An arginine on one helix of MgrA, an HTH-type transcriptional regulator, anchors one edge of the site we are looking at. Our starting design, a three-helix minibinder of 63 residues, rests against its side chain and also hydrogen-bonds to its backbone.

The target sequence: MDKPLDKIMNDTTRDINKFLSHHMDQYSLGNGQFGILYEVSKEEGIWQEAIAQRRNVGKSAVAKSIKRLIENGYLYRKKDEIDKRAWCLYCTEKGKDMIPVIVNLIETVKKLLTKGSSEEEIKIFRKVNERMRKNIEDYFKSIEG

The starting binder: MRPVRYPSPEDEEMYRIYRRGRRIARELRRRGREAEANLVLFALRMLFLFAGDLDLFLASFFD

The two are predicted to dock like this:
Amino acid sequence: MDKPLDKIMNDTTRDINKFLSHHMDQYSLGNGQFGILYEVSKEEGIWQEAIAQRRNVGKSAVAKSIKRLIENGYLYRKKDEIDKRAWCLYCTEKGKDMIPVIVNLIETVKKLLTKGSSEEEIKIFRKVNERMRKNIEDYFKSIEG
Amino acid sequence: MRPVRYPSPEDEEMYRIYRRGRRIARELRRRGREAEANLVLFALRMLFLFAGDLDLFLASFFD
């Protein structure tokens, strides 16, 4: 008896979230906060506002996450030298030390998800996944007019 | 050299995909179409995971 596709997807998402939470709990930070930390590590000096714009999330929600990251010693910020209204974000040494941890954790998730699947099966899955995503986008585009 | 003020064109496209998908999922849930919303979010997560976009992958669980 095959599970409905949405049940499989929900179970997979729950298990991924449980795995991530289990490994990140010791750092007292949520997945989105580690995502912000990783984003800053790629582009040190990035404006706090740019992160909010990219994610289409309220400025206060991003500010809360960044405040937590600073309080826990992962980030620091300073005013932009040219535009004093902007906060530039940087990783502390503690923050930089977390990057390999985050990368390794996500690579482990990828390995766990693909275990037992061939390279061909993964390629097909990626194509189907993109088609599903595009089909939903096209539907909503067609009714926005 | 100035810090990044705005994302690159490539980063902007992936962030647009993220924002649009999250908006669609919210609308589907508002209409009581939970299973379809979960499909949208799952597809986003898989896109970012296999594209190596770790910050958007992690952000997709942000609540």
């Amino acid at each position: 008896m095959d599970k409905p596709l949405d049940k499989i997807m929900n179970d997979t998402t729950r298990d991924i979230n449980k795995f991530l939470s289990h490994h990140m709990d010791q750092y007292s930070l949520g997945n989105g906060q580690f995502g912000i930390l990783y984003e800053v590590s790629k582009e040190e000096g990035i404006w706090q506002e740019a992160i909010a714009q990219r994610r289409n999330v309220g400025k206060s929600a991003v500010a809360k996450s960044i405040k937590r990251l600073i309080e826990n010693g992962y980030l620091y910020r300073k005013k932009d030298e040219i535009d004093k209204r902007a906060w530039c974000l940087y990783c502390t040494e503690k923050g930089k030390d977390m990057i390999p941890v985050i990368v390794n954790l996500i690579e482990t998730v990828k390995k766990l998800l693909t275990k037992g699947s061939s390279e061909e099966e993964i390629k097909i899955f990626r194509k189907v996944n993109e088609r599903m995503r595009k089909n939903i986008e096209d539907y909503f585009k067609s009714i926005e007019g | 050299m100035r810090p990044v003020r705005y994302p690159s064109p490539e980063d902007e496209e992936m962030y647009r995909i993220y924002r649009r998908g999250r908006r669609i999922a919210r609308e589907l849930r508002r209409r009581g179409r939970e299973a379809e919303a979960n499909l949208v979010l799952f597809a986003l997560r898989m896109l970012f995971l296999f594209a190596g976009d770790l910050d958007l992958f992690l952000a997709s669980f942000f609540d």

That arginine is the target's Arg54, and it meets the binder's first helix. The second helix lies along the target's Met9, Phe125 and Asn129, and the third along Phe34, Tyr38 and Ile106. All the structures and binding effects here, however plausible, are computed and have not been measured. Each substitution is made in the binder and compared with the best design so far, which we call the reference.

## D53F before helix 3

We begin with D53F, which comes out ahead in the prediction and becomes the reference. Neither aspartate nor phenylalanine keeps a steady hold on the target from this loop. Elsewhere, binder Val4 settles against the target's Gln53 and Arg54, binder Arg5 gains a backbone hydrogen bond to Arg54, and binder Asp11 no longer crowds the like-charged target Glu43. Any benefit seems indirect, perhaps a shift in how the binder sits.

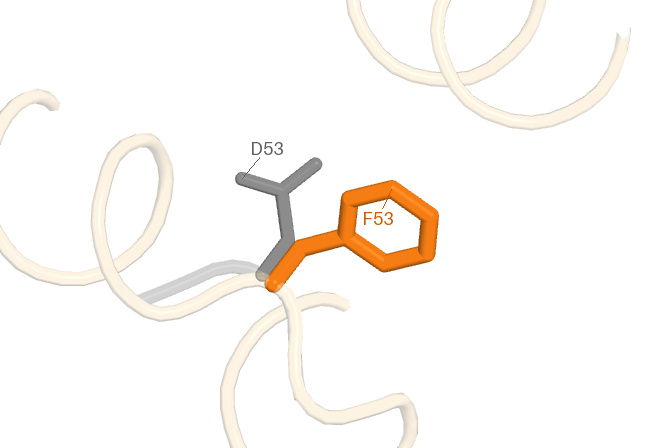
D53F has no target residue near enough to draw; in these close-ups the old side chain is gray, the new one orange and target residues blue. These views use one predicted model apiece and draw its polar contacts as dashes; the text goes by what most predictions agree on, which may be fewer bonds.

## R22F with L58M

Together, R22F and L58M are predicted to bind more weakly. In helix 1, Phe22 leans on the target's Asn56, which arginine only grazed. In helix 3, Met58 keeps leucine's contacts and reaches target Ile102. Binder Tyr15 gains a hydrogen bond to target Arg54, but Val4 and Arg5 let go of that region. Their loss may matter, though we cannot say which substitution causes it.

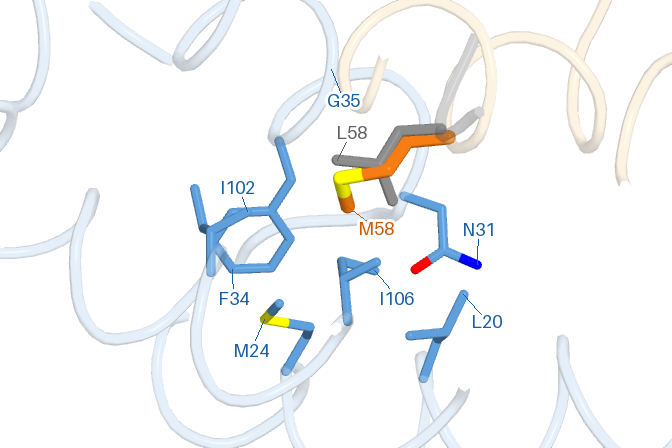
L58M among the target's Phe34, Gly35, Ile102 and Ile106.

## F57Y in helix 3

With F57Y, the prediction is about level, so the reference stays. Tyrosine lies against the target's Ile106 just as phenylalanine does. The ring is preserved, and the added hydroxyl appears to be tolerated without finding a partner.

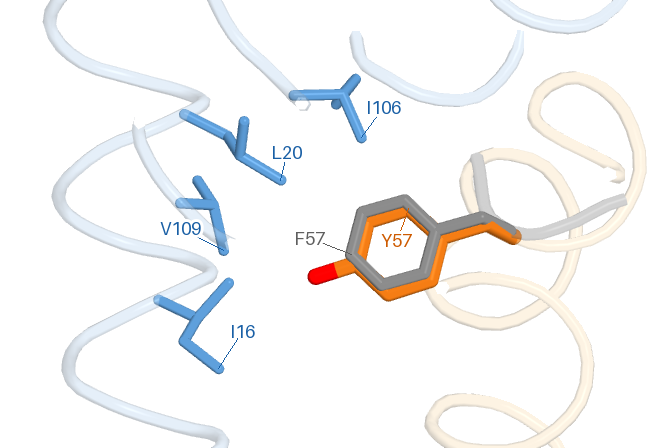
F57Y beside the target's Ile16, Leu20, Ile106 and Val109.

## F57L in helix 3

F57L comes out behind in the prediction. Leucine still touches the target's Ile106, but neighbouring binder Leu58 loses that contact, and binder Asp11 loses a salt bridge to target Lys42. New contacts from binder Ile24 and Ala59 apparently do not compensate. A broad ring may fill this nonpolar space better than a smaller, branched chain.

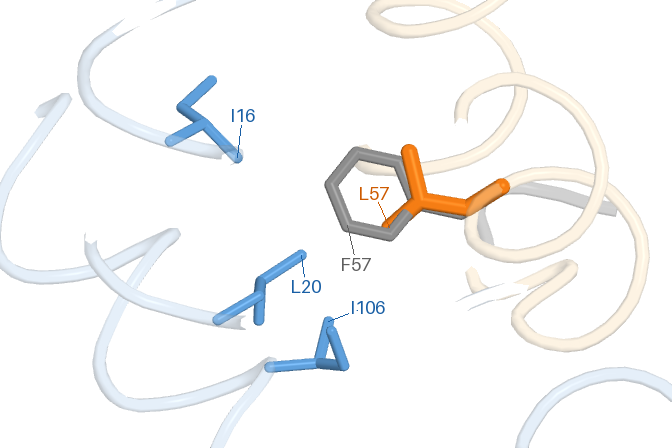
F57L with the target's Ile16, Leu20 and Ile106.

## E27Q in helix 1

The design carrying E27Q is predicted to bind about as well as the reference. Glutamine keeps glutamate's contact with the target's Phe140 and, because its amide can donate a hydrogen bond, adds one to target Glu144. At this edge of the site, water may satisfy those groups equally well. We keep glutamate.

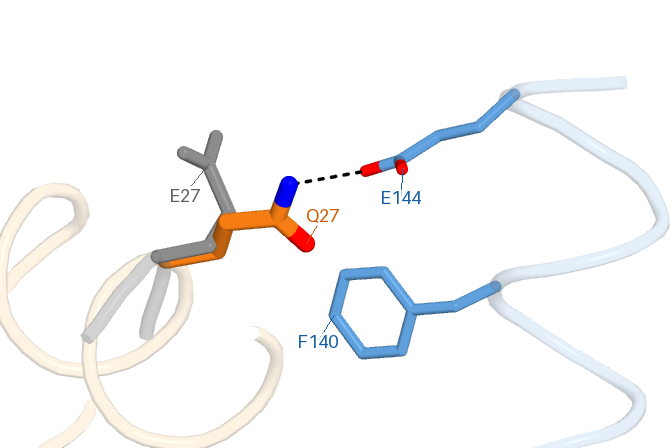
E27Q near the target's Phe140 and Glu144.

## P7S with L58F

Pairing P7S with L58F puts the design behind in the prediction. In the binder's N-terminal loop, proline rests on the target's Glu43, whereas serine hardly reaches it. Phe58 spreads further than leucine, adding target Leu20, Met24, Asn31 and Ile102. Losing proline's rigidity could be costly, or the ring could be crowded; the pair cannot tell us which.

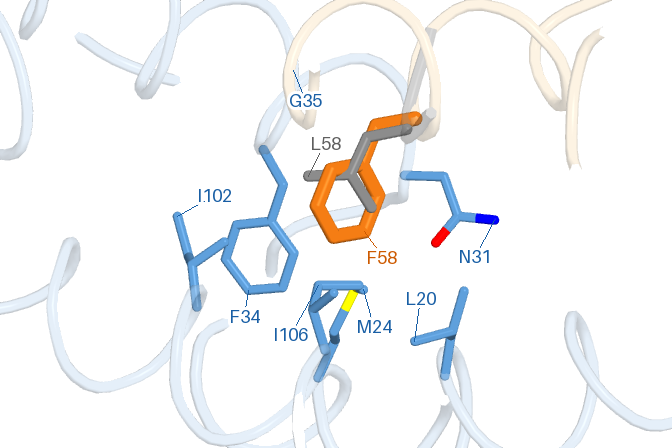
L58F surrounded by the target's Leu20, Met24, Asn31, Phe34 and Ile106.

## D11G with L54K

D11G and L54K together leave predicted binding essentially unchanged, and neither is kept. Glycine in helix 1 gives up the salt bridge to the target's Lys42, and binder Asp55 loses its own as well. Lys54 retains leucine's contacts with target Tyr38, Val103 and Ile106, presumably through its hydrocarbon stem. Either those salt bridges are worth little here, or lysine offsets their loss.

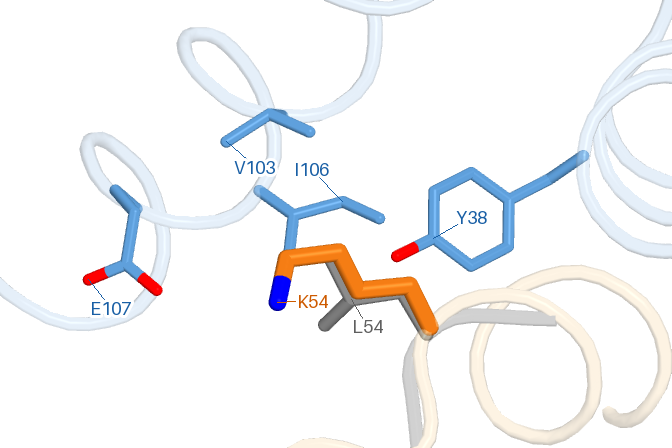
L54K next to the target's Tyr38, Val103, Ile106 and Glu107.

## F42Y in helix 2

For F42Y, the prediction is weaker binding. Both rings contact the target's Met9, Thr12 and Phe125. Elsewhere, binder Phe50 leaves target Ile122 while binder Ile24 meets target Ile136, which explains little. One possibility is that the hydroxyl is shielded from water without gaining a hydrogen bond in return.

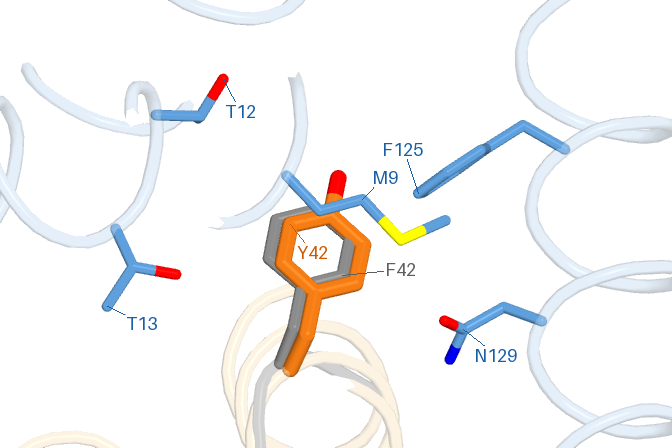
F42Y among the target's Met9, Thr12, Thr13, Phe125 and Asn129.

## F57H in helix 3

F57H falls far behind in the prediction. Phenylalanine's contact with the target's Ile106 has no counterpart to inspect, because the variant cannot be placed reliably on the target. Taking tyrosine and leucine into account, this position seems to want a large, mostly nonpolar ring, and histidine is probably too small and too polar.

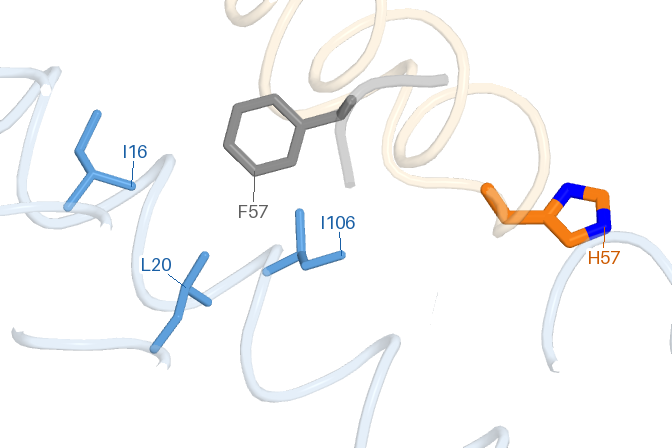
F57H, laid onto the earlier design's pose, near the target's Ile16, Leu20 and Ile106.

## L54P at the start of helix 3

L54P is predicted to bind more tightly, and it becomes the reference. Proline keeps the target's Tyr38 but gives up Val103 and Ile106. Meanwhile, binder Ile24, Leu49 and Asp55 pick up target Ile136, Val109 and Gly35, respectively, and binder Phe50 leaves target Ile122. Proline often suits the first turn of a helix, so it may help by setting the backbone. The earlier lysine design also suggests that leucine is dispensable here.

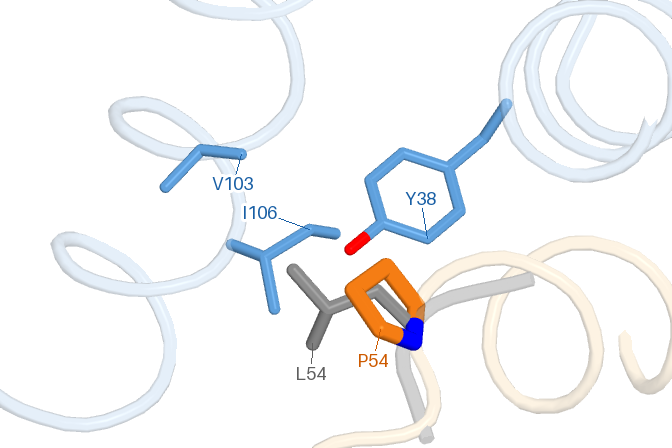
L54P beside the target's Tyr38, Val103 and Ile106.

## I24R in helix 1

I24R comes out roughly even in the prediction, and isoleucine stays. Arginine holds on to the target's Phe140, but exchanges contacts with Ile136 and Glu137 for a salt bridge to Glu144. With several smaller shifts elsewhere, this looks like an even trade of packing for charge pairing.

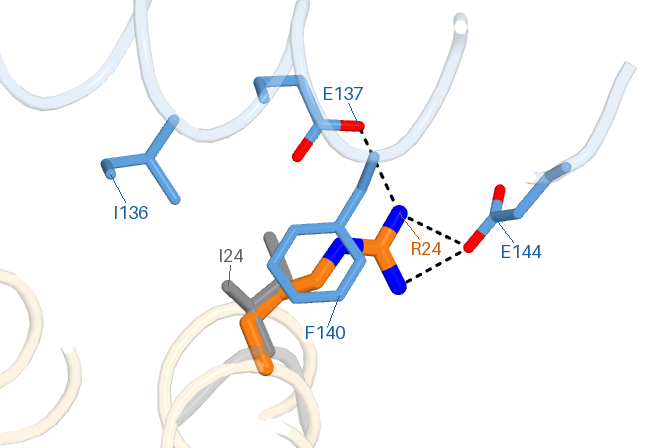
I24R with the target's Ile136, Glu137, Phe140 and Glu144.

## Y15F with L58K

Combining Y15F and L58K gives a design predicted to bind far more weakly, with no trustworthy placement on the target. In the reference, Tyr15 hydrogen-bonds to target Glu39 and lies against Arg54, while Leu58 nestles against target Phe34, Gly35 and Ile106. Phenylalanine cannot make that hydrogen bond, and lysine brings a charge to a largely nonpolar patch. Either or both could be responsible.

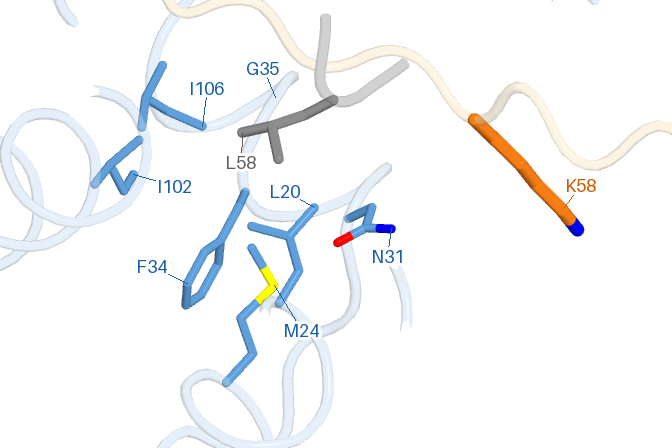
L58K, laid onto the earlier design's pose, among the target's Leu20, Phe34, Gly35 and Ile106.

## A43N with M46F

The prediction hardly moves for A43N with M46F, both in helix 2. Asn43 keeps alanine's backbone hydrogen bond to the target's Asn129, adds another through its side chain, and touches target Met132 and Arg133. Phe46 stays on target Phe125 but swaps Leu113 for Arg126 and Asn129. The richer contacts bring no net gain, so we keep the reference.

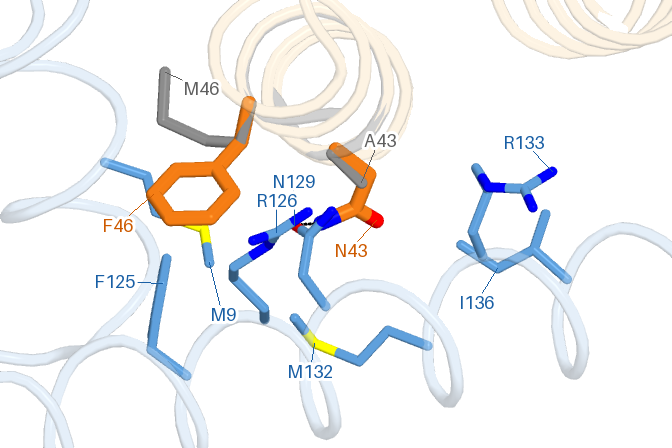
A43N and M46F facing the target's Phe125, Arg126, Asn129, Met132 and Arg133.

## R5T with D55E

R5T with D55E comes out ahead in the prediction, and both pass into the reference. In the N-terminal loop, threonine preserves the backbone hydrogen bond to the target's Arg54. In helix 3, glutamate keeps the salt bridge to target Lys42 and the contacts with Tyr38 and Glu39, but leaves Gly35. Its longer chain also takes its charge away from Glu39's. Reduced repulsion is a plausible explanation, although threonine may contribute too.

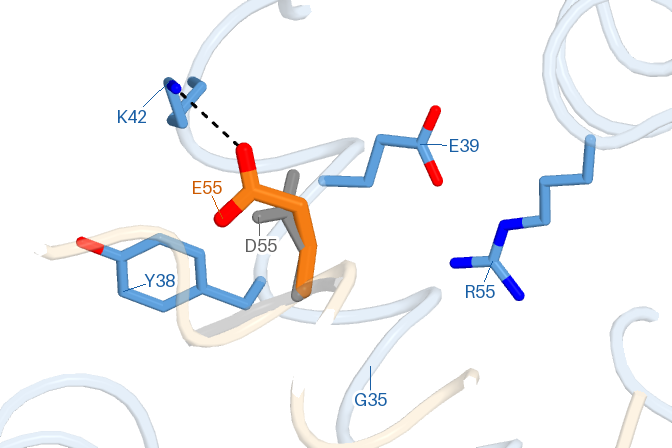
D55E near the target's Tyr38, Glu39 and Lys42.

## A43S with L58F

Taken together, A43S and L58F are predicted to bind much as the reference does, and neither is adopted. Serine adds hydrogen bonds to the target's Asn129 but loses alanine's contact with Arg133. Phe58 extends to target Leu20 and Ile102, while binder Phe61 slips off target Ile16. So the ring can be accommodated, and it need not be what held back the earlier design with P7S.

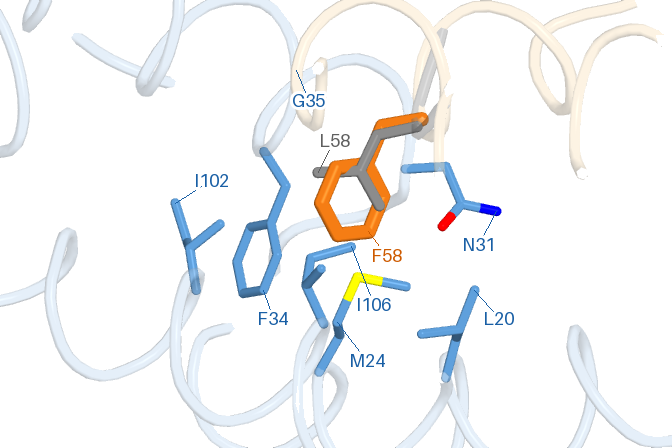
L58F amid the target's Leu20, Asn31, Phe34, Ile102 and Ile106.

## D11M with M46F

With D11M and M46F, the design comes out behind in the prediction. Met11 finds no lasting partner, and the salt bridges to the target's Lys42 from binder positions 11 and 55 both vanish. Phe46 adds target Ile16 to methionine's contacts, while binder Leu49 leaves target Val109. It is tempting to blame the salt bridges, but the D11G design lost them too and stayed level, as did the other M46F design. The cause remains open.

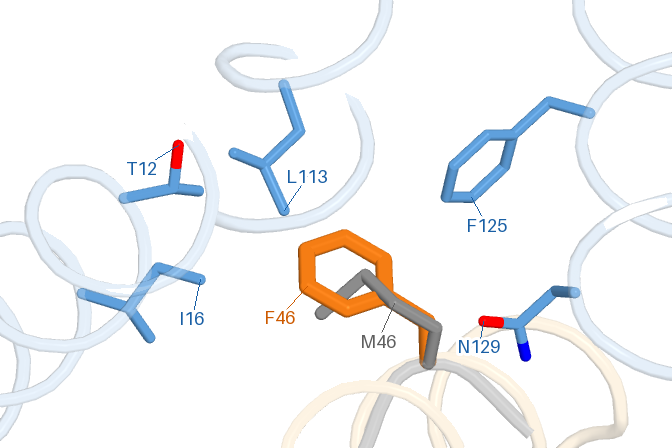
M46F beside the target's Ile16, Leu113 and Phe125.

## R20E with F62N

R20E with F62N ties with the reference in the prediction, and is not carried forward. In helix 1, Glu20 loses arginine's salt bridge to the target's Glu137 and approaches the like-charged Glu144. However, binder Arg16 now pairs with Glu137, which may cushion the change. In helix 3, Asn62 merely brushes target Asn31, where phenylalanine covered Gly30 through Gly32, so that ring may be dispensable.

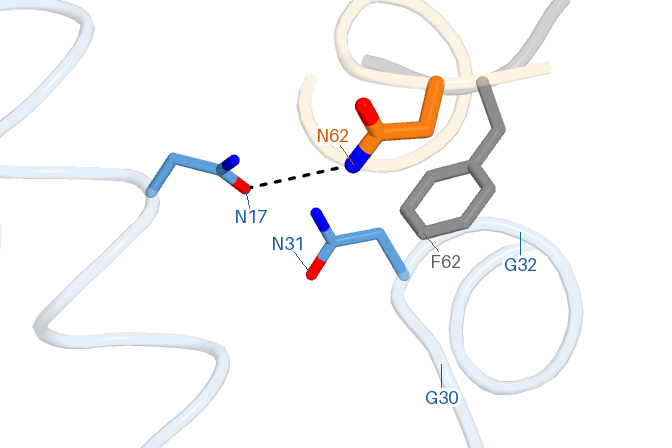
F62N near the target's Asn17, Gly30, Asn31 and Gly32.

## What this target wants

The best design overall carries R5T, D53F, L54P and D55E. It is predicted to bind far more tightly than the starting binder, and its interface is modelled with confidence.

Its sequence: MRPVTYPSPEDEEMYRIYRRGRRIARELRRRGREAEANLVLFALRMLFLFAGFPELFLASFFD

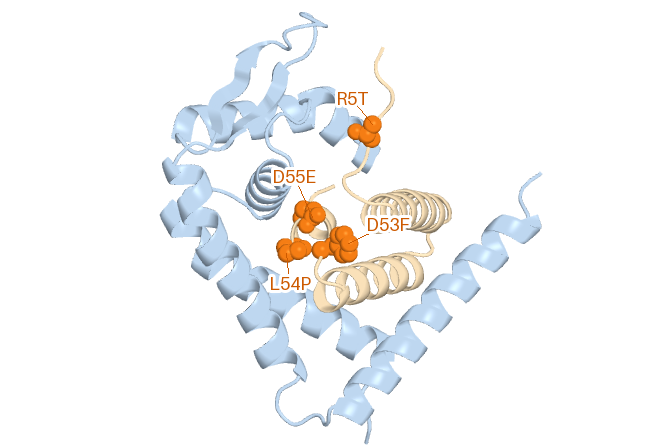
The whole final complex, with the target pale blue, the binder pale orange and the side chains that differ from the start as orange spheres.

The predictions favor a nonpolar face on helix 3. Binder position 57 wants phenylalanine or tyrosine against the target's Ile106, with leucine poorer and histidine much poorer. Leucine is the safest choice at binder position 58, where lysine is suspect, though tested only in a pair. On helix 2, binder Phe42 does better without a hydroxyl beside target Met9 and Phe125, and binder Met46, Leu49 and Phe50 continue that nonpolar surface.

On the polar side, the favored design holds the target's Arg54 with binder Val4, Thr5, Tyr15 and Arg19. Binder Tyr15 also hydrogen-bonds to target Glu39, and Glu55 reaches target Lys42 while keeping its charge clear of Glu39. Where helix 3 begins, the predictions favor phenylalanine at binder position 53 and proline at 54, probably for their effects on shape and pose.

Finally, the predictions give us no reason to chase contacts for their own sake. Designs with extra polar bonds to the target's Asn129 or Glu144 only draw level. What they favor is keeping the nonpolar core nonpolar and keeping like charges apart around it.